The target is a phosphoesterase from Bacteroidota, and the sequence used here may be just one domain of it. The site is built mostly from loops, with a hydrophobic patch beside several basic side chains and exposed backbone groups.

Target sequence: MPKIGILSDTHGSLPDSVSDFFAGCDEIWHAGDVGNRTVLEQLASIANVRAVHGNIDGQDVRHVANDHTFFICGGKRVLMKHIGGRPGAYTPETREQIRSLRPDIFVCGHSHILLIKFNKKDNLLHINPGAAGSSGFHKMITLLRFQINEGNISAMELWEKPRKQAT

Starting minibinder, 86 residues: QEKLTKEDFKEIDRVFKKTFEYLDRKRGKLSEEEKLKILVEMLKKLEKKYPYLVEDPDIMELMEKYAEKYGFYDLAYKALQKVYYQ

A model of the two together, with the target as the first chain:
Amino acid sequence: MPKIGILSDTHGSLPDSVSDFFAGCDEIWHAGDVGNRTVLEQLASIANVRAVHGNIDGQDVRHVANDHTFFICGGKRVLMKHIGGRPGAYTPETREQIRSLRPDIFVCGHSHILLIKFNKKDNLLHINPGAAGSSGFHKMITLLRFQINEGNISAMELWEKPRKQAT
Amino acid sequence: QEKLTKEDFKEIDRVFKKTFEYLDRKRGKLSEEEKLKILVEMLKKLEKKYPYLVEDPDIMELMEKYAEKYGFYDLAYKALQKVYYQ
């Protein structure tokens, strides 16, 4: 029964609570705009990390993370990429990846907008975990965790904290 | 994905500029709902002409700069949420 932590758009920083909230996770999924390699190293001290790079990421992140990844976790097919669109408006490349890979879970970031929605048309769970970093115009920084129990997603939990007004 | 030309970027910049300047001139004269509707309609119109506009990082950075310049950060974020949740 894998326990999964999800975050995105850290832009070079992590919330103080990340170690506590992701404690006991088997994997951490980072949907891009990491900011620097130190973020990934800090996450790797907690659990196994899967990451993609985003539009702001430099060569230090791009060296260790591709623009997308597809993998199996707890019997679920997972597609993760930074920029993919949203249910009803996936980009053409994302449409093709969904058609050919048939993911059960699609994870993306970029918008800094938390969205967890079952996409009935494509029979997949769409997850954008929002932004975990303090850069940008989002009001809340967010982290997600959940479990896959016998092929079912369960125990979805949100951690959130107001982003500082000084930014 | 079709890349935006230099001319396309200039058109989008002009639309953002005019819209945020209008909102600034009408500060206190429009309700929050009316201002939100104006931004959402601007984004929807632009996306009809430029598919997947809200996914383009350069365009979102441009919108953020205008929102910051005129103090409409929260409004711009709500407009993007409304576009994304539909």

The binder's fourth helix lies against target I113, L115 and F137. Its loop after helix 2, together with the start of helix 3, meets target I83, G85, R86, A89 through P92, and H110. Every structure and outcome here is a computed prediction, with no lab measurement behind it.

Each design edits the reference, meaning the best binder so far, and is compared with it. Edits always name binder residues.

## Design 1: Y52H+Y73L+Y77F

Y52H+Y73L+Y77F is predicted to be favorable for binding. In the binder's loop, H52 still rests against target T91 and P92, but hydrogen-bonds to the backbone of A89 where tyrosine reached that of Y90. On helix 4, L73 inherits the contact with target F137. F77 gives up tyrosine's hydrogen bond to the target H112 backbone and nestles among H112, I113, F137 and H138.

Binder E55 also loses its salt bridge to target R86. A purely nonpolar ring may suit the surroundings of position 77, though no single edit can take the credit. All three carry forward into the new reference.

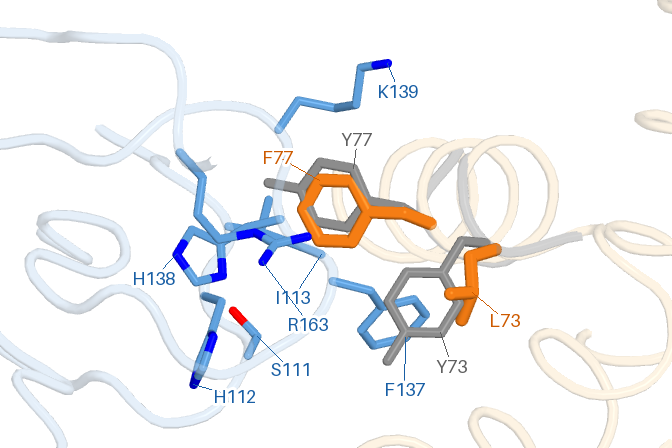
Y77F and Y73L near target H112, I113, F137 and H138, with old side chains in gray, new ones in orange and target residues in blue. The close-ups each come from a single predicted structure, whose polar contacts are dashed; the description keeps to bonds found in a majority of the models.

## Design 2: E2I+E55M

With E2I+E55M, predicted target engagement falls far below the reference, and the binder has no reliable placement. E2 has no lasting contact to lose, whereas loop residue E55 lies against target G85 and hydrogen-bonds to H110 through its backbone. That makes E55M the likelier culprit, perhaps because an uncharged side chain fits less well so near target R86.

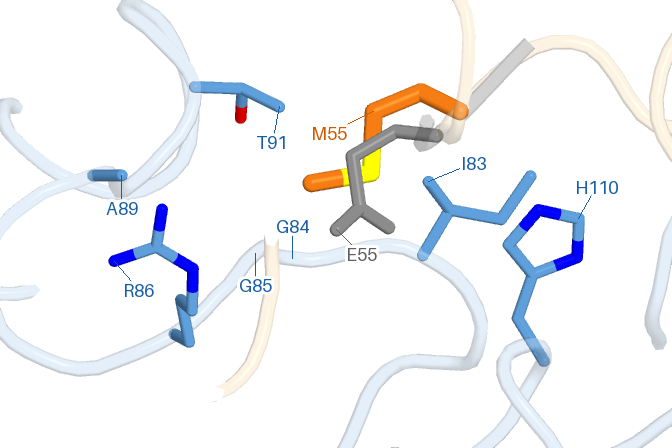
E55M with target I83, G85, R86 and H110.

## Design 3: D74W

If you make D74W in this binder, predicted binding drops sharply. In the reference, D74 on helix 4 leans against target K139 and forms a salt bridge with it. Tryptophan removes the negative charge and adds a bulky ring, and no dependable complex emerges. Either the lost charge or the added bulk could be responsible.

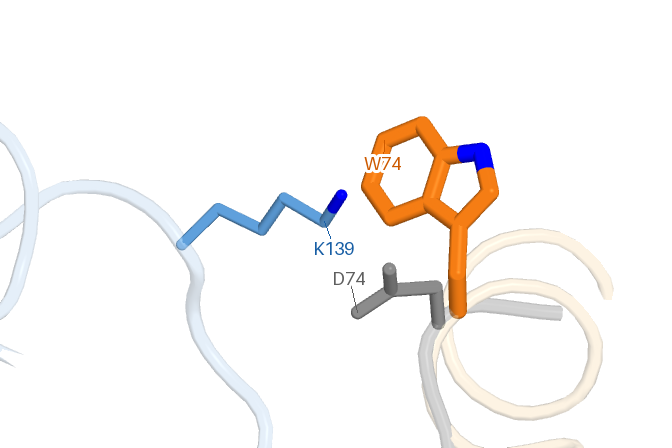
D74W beside target K139.

## Design 4: E47D+Y85L

When E47D+Y85L is introduced, the modelled complex is much weaker. On helix 2, the shorter D47 keeps the salt bridge to target R86. Near the binder's C-terminus, L85 still contacts target I113 and L115, but has no hydroxyl to bond with the L114 backbone.

The neighbors adjust too: binder Y84 gains hydrogen bonds to the target G85 backbone and R86, while binder V83 loses its own to R86. These modest changes do not readily explain so large a decline.

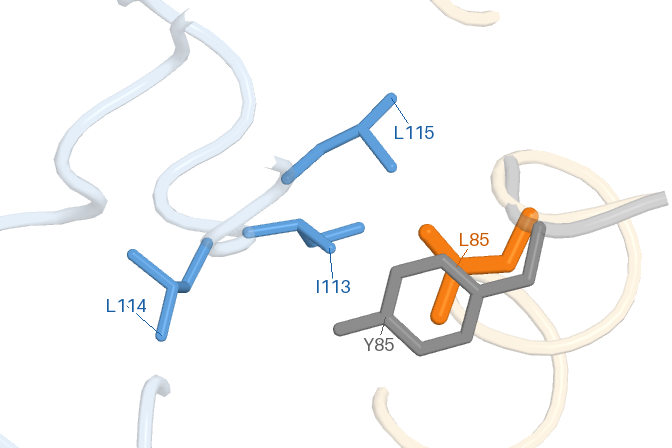
Y85L next to target I113, L114 and L115.

## Design 5: Y85N

The Y85N change seems to hurt predicted binding. Binder Y85 covers target I113 and L115 and hydrogen-bonds to the L114 backbone, while asparagine only grazes L115. As a lone edit, this shows that the position matters. A short polar side chain probably lacks both the reach and the nonpolar surface for this patch.

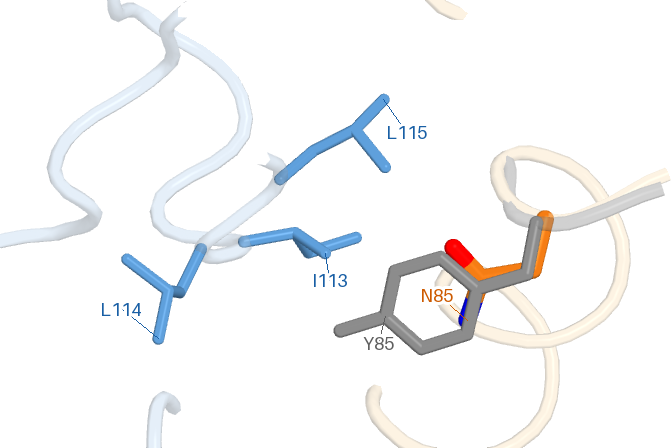
Y85N alongside target I113, L114 and L115.

## Design 6: E2Q+V54R+P57D

The binder receives E2Q+V54R+P57D, and the predicted outcome is a steep decline, with no trustworthy binding position. In the reference, V54 brushes target R86 and H110, and P57 sits against target N55, I83 and H110 at the start of helix 3. E2 makes no regular contact.

Arginine at 54 could be repelled by target R86, and aspartate at 57 puts a charge where a rigid, nonpolar ring used to fit. Either might unseat the binder.

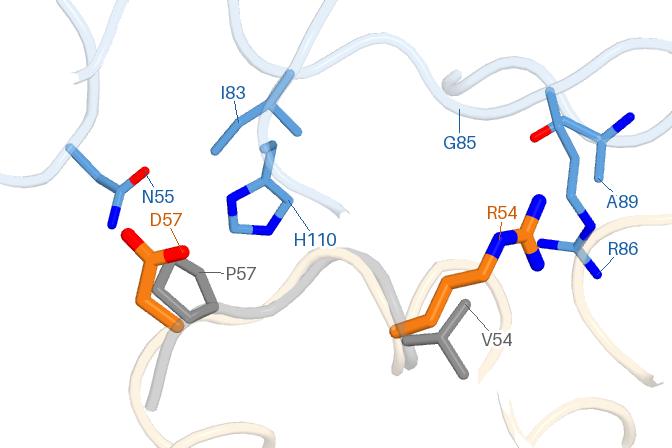
P57D and V54R laid onto the reference's pose, near target N55, I83, R86 and H110.

## Design 7: H52F+L75V+Y85N

H52F+L75V+Y85N is computed to be unfavorable. F52 lies along target Y90, T91 and P92, but cannot make histidine's hydrogen bond to the A89 backbone. Position 75 stays off the interface, and binder E64 picks up a contact with target G136.

N85 again only skims target L115. Since Y85N is a setback by itself, this design says little about the other two edits.

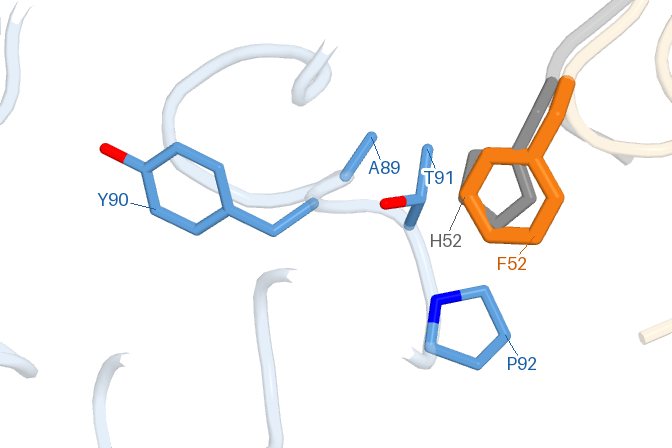
H52F with target A89, Y90, T91 and P92.

## Design 8: E55G+Y85M

Under E55G+Y85M, modelled engagement is greatly reduced, and the binder finds no convincing pose. Glycine removes the side chain beside target G85 and may make the binder's loop too flexible. Methionine remains hydrophobic, but lacks the ring and hydroxyl that binder Y85 presents to target I113, L114 and L115. Both ends of the interface change at once, so the blame cannot be divided.

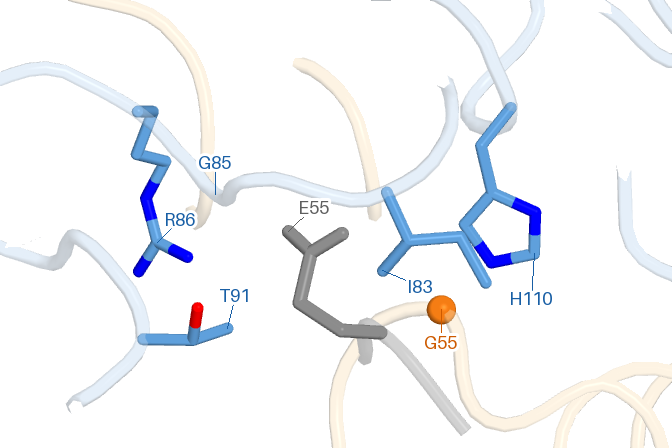
E55G laid onto the reference's pose, near target I83, G85, R86 and H110.

## Design 9: E2K+F77Y

Make E2K+F77Y, and expected binding goes down. Position 2 has no persistent target contact with either charge. Y77 restores the hydrogen bond to the target H112 backbone and stays against I113, F137 and H138, though it no longer packs against H112 itself.

The hydroxyl may cost more to bury than its bond repays, which would agree with design 1. An indirect effect of E2K remains possible.

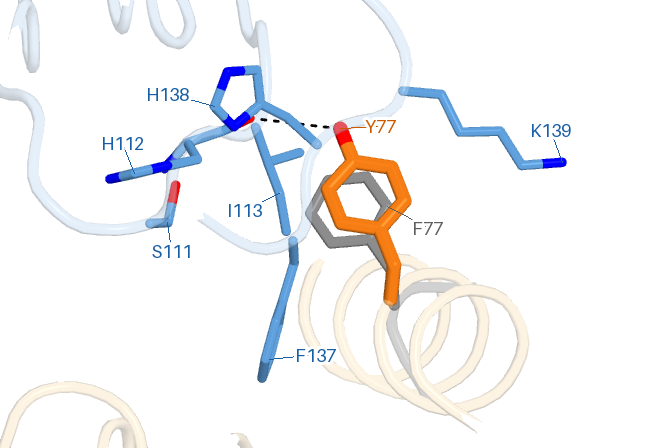
F77Y among target H112, I113, F137 and H138.

## Design 10: H52N+F77Y+L80F

With H52N+F77Y+L80F in place, the complex is predicted to be far weaker, and its arrangement is uncertain. Asparagine removes the ring that binder H52 lays against target T91 and P92. On helix 4, positions 77 and 80 both contact target F137, so enlarging them together may crowd it. F77Y still allows a bound pose in design 9, which suggests that the other edits contribute here.

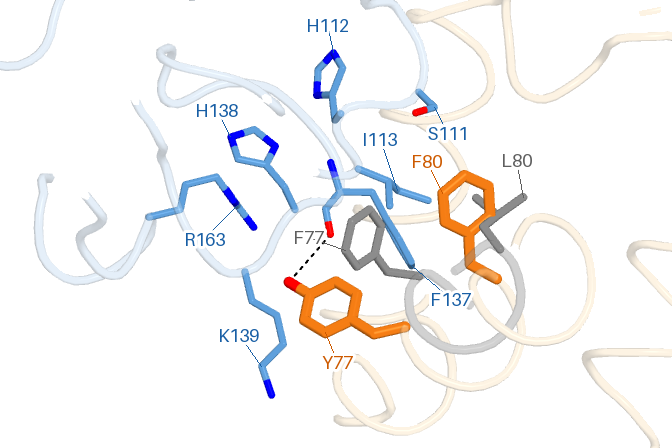
F77Y and L80F near target H112, I113, F137 and H138.

## Design 11: E68R

E68R appears to hurt binding in the prediction. Neither glutamate nor arginine at this helix 3 position holds a contact with the target. Farther away, binder V83 loses its backbone hydrogen bond to target R86. The charge reversal may shift the binder subtly, but the local contacts offer no explanation.

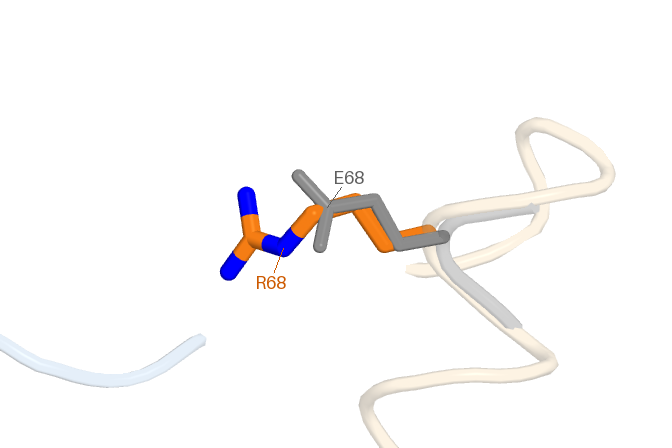
E68R, with no target residue close enough to be drawn.

## Design 12: V54L

The edit is V54L, and the computed result is an improvement. Where valine only brushes target R86 and H110, L54 hydrogen-bonds to H110 through its backbone. Next door, binder E55 gains contacts with target I83 and T91 and a hydrogen bond to the G85 backbone.

The gains involve the backbone and a neighbor, so leucine probably helps by letting the loop settle more snugly. Unlike valine, it does not branch right beside the main chain. V54L joins the reference.

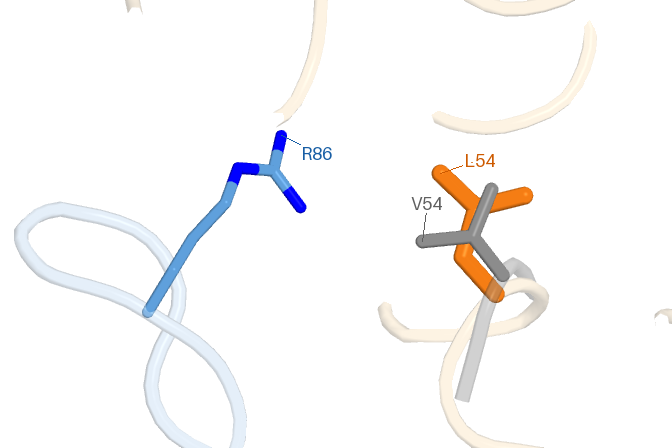
V54L near target R86.

## Design 13: F16M

F16M comes out as favorable for predicted binding. Position 16 is on helix 1 and has no sustained target contact before or after, so the interface does not explain the gain. A flexible methionine might change how the binder's own helices fit together. The edit is carried forward.

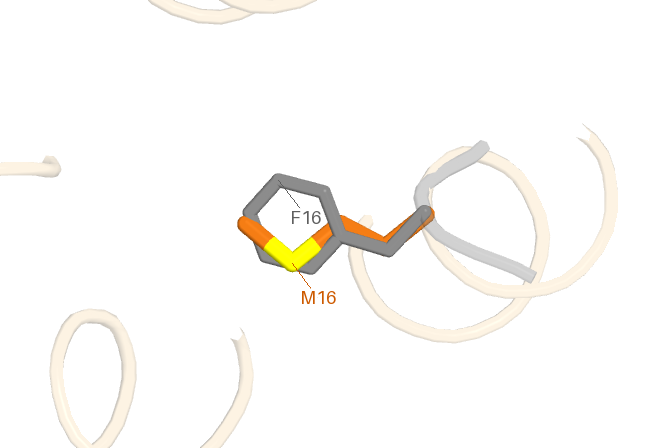
F16M, with no target residue near enough to appear.

## Design 14: E55H+F77L+Y84S

E55H+F77L+Y84S leaves predicted engagement far below the reference, with no credible docked structure. Each edit replaces a well-connected residue. Binder E55 meets target I83, G85 and T91, F77 sits among target H112, I113, F137 and H138, and Y84 spans target R86, S111 and I113. Losing both aromatic rings while altering the loop plausibly removes too much of the fit, although the individual costs are unknown.

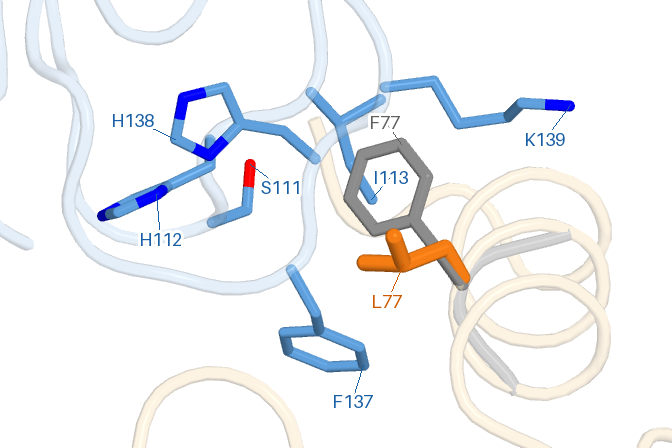
F77L laid onto the reference's pose, among target H112, I113, F137 and H138.

## Design 15: E2Q+F77S

If you introduce E2Q+F77S, modelled binding falls. Q2 loses only a glancing contact with target P92. The bigger change is at binder position 77, where serine leaves target H112 and I113 and makes only faint contact with F137 and H138. The space left by the ring is the likely cause.

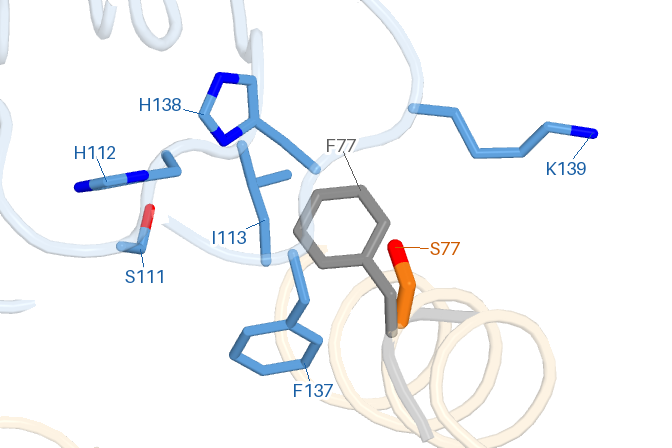
F77S with target H112, I113, F137 and H138.

## Design 16: E68R+L73E

When E68R+L73E is introduced, the predicted complex is tighter. R68 now reaches the target and hydrogen-bonds to the G136 backbone, despite lying near the similarly charged target R163. E73 keeps leucine's contact with target F137, and binder Q1 gains one with target P92.

E68R alone was a setback in design 11. The acidic E73 may offset its charge or help orient it, but the reference has also acquired V54L and F16M since then, so the cause is not isolated. Both edits are kept.

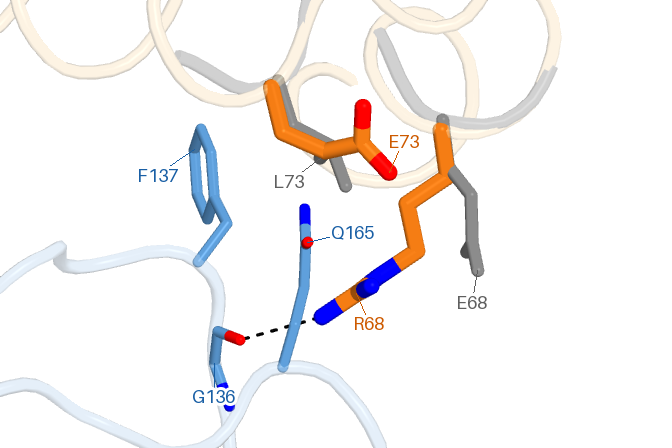
L73E and E68R near target G136, F137 and Q165.

## What this target wants

Design 16 is the best overall, with a confidently modelled interface and far better predicted binding than the start. Its net edits are F16M+Y52H+V54L+E68R+Y73E+Y77F.

Final sequence: QEKLTKEDFKEIDRVMKKTFEYLDRKRGKLSEEEKLKILVEMLKKLEKKYPHLLEDPDIMELMEKYARKYGFEDLAFKALQKVYYQ

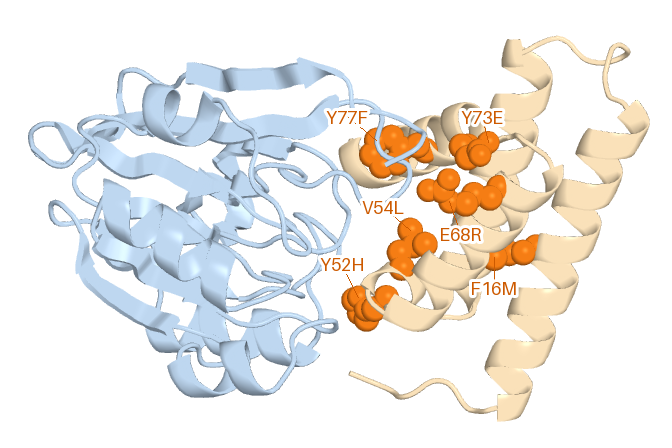
The whole final complex, with the target in pale blue, the binder in pale orange and side chains that differ from the start as orange spheres.

The predictions favor large aromatic side chains on helix 4. These are phenylalanine at binder position 77, between target I113 and F137, and tyrosines at 84 and 85, along the surface from target R86 to L115. The evidence is most direct for 85, whose ring stays on I113 and L115 in the final model even though its hydrogen bond to L114 is no longer seen. Binder L80 also covers target F137, as does position 73, which does so as tyrosine, leucine or glutamate.

In the binder's loop region, the favored combination is H52 bonding to the target A89 backbone, L54 at target H110, E55 at target G85, and P57 against target I83. Of these, only leucine is tested alone. Binder E47 supplies an acidic partner for target R86. M16 helps without touching the target, and R68 helps only in company, if at all.

The predictions argue against small polar residues at binder positions 77 and 85, and against tryptophan at 74, even though the final model no longer shows D74 paired with target K139. Replacing E55, or placing arginine at 54 and aspartate at 57, also looks risky, though those warnings come from designs with several edits.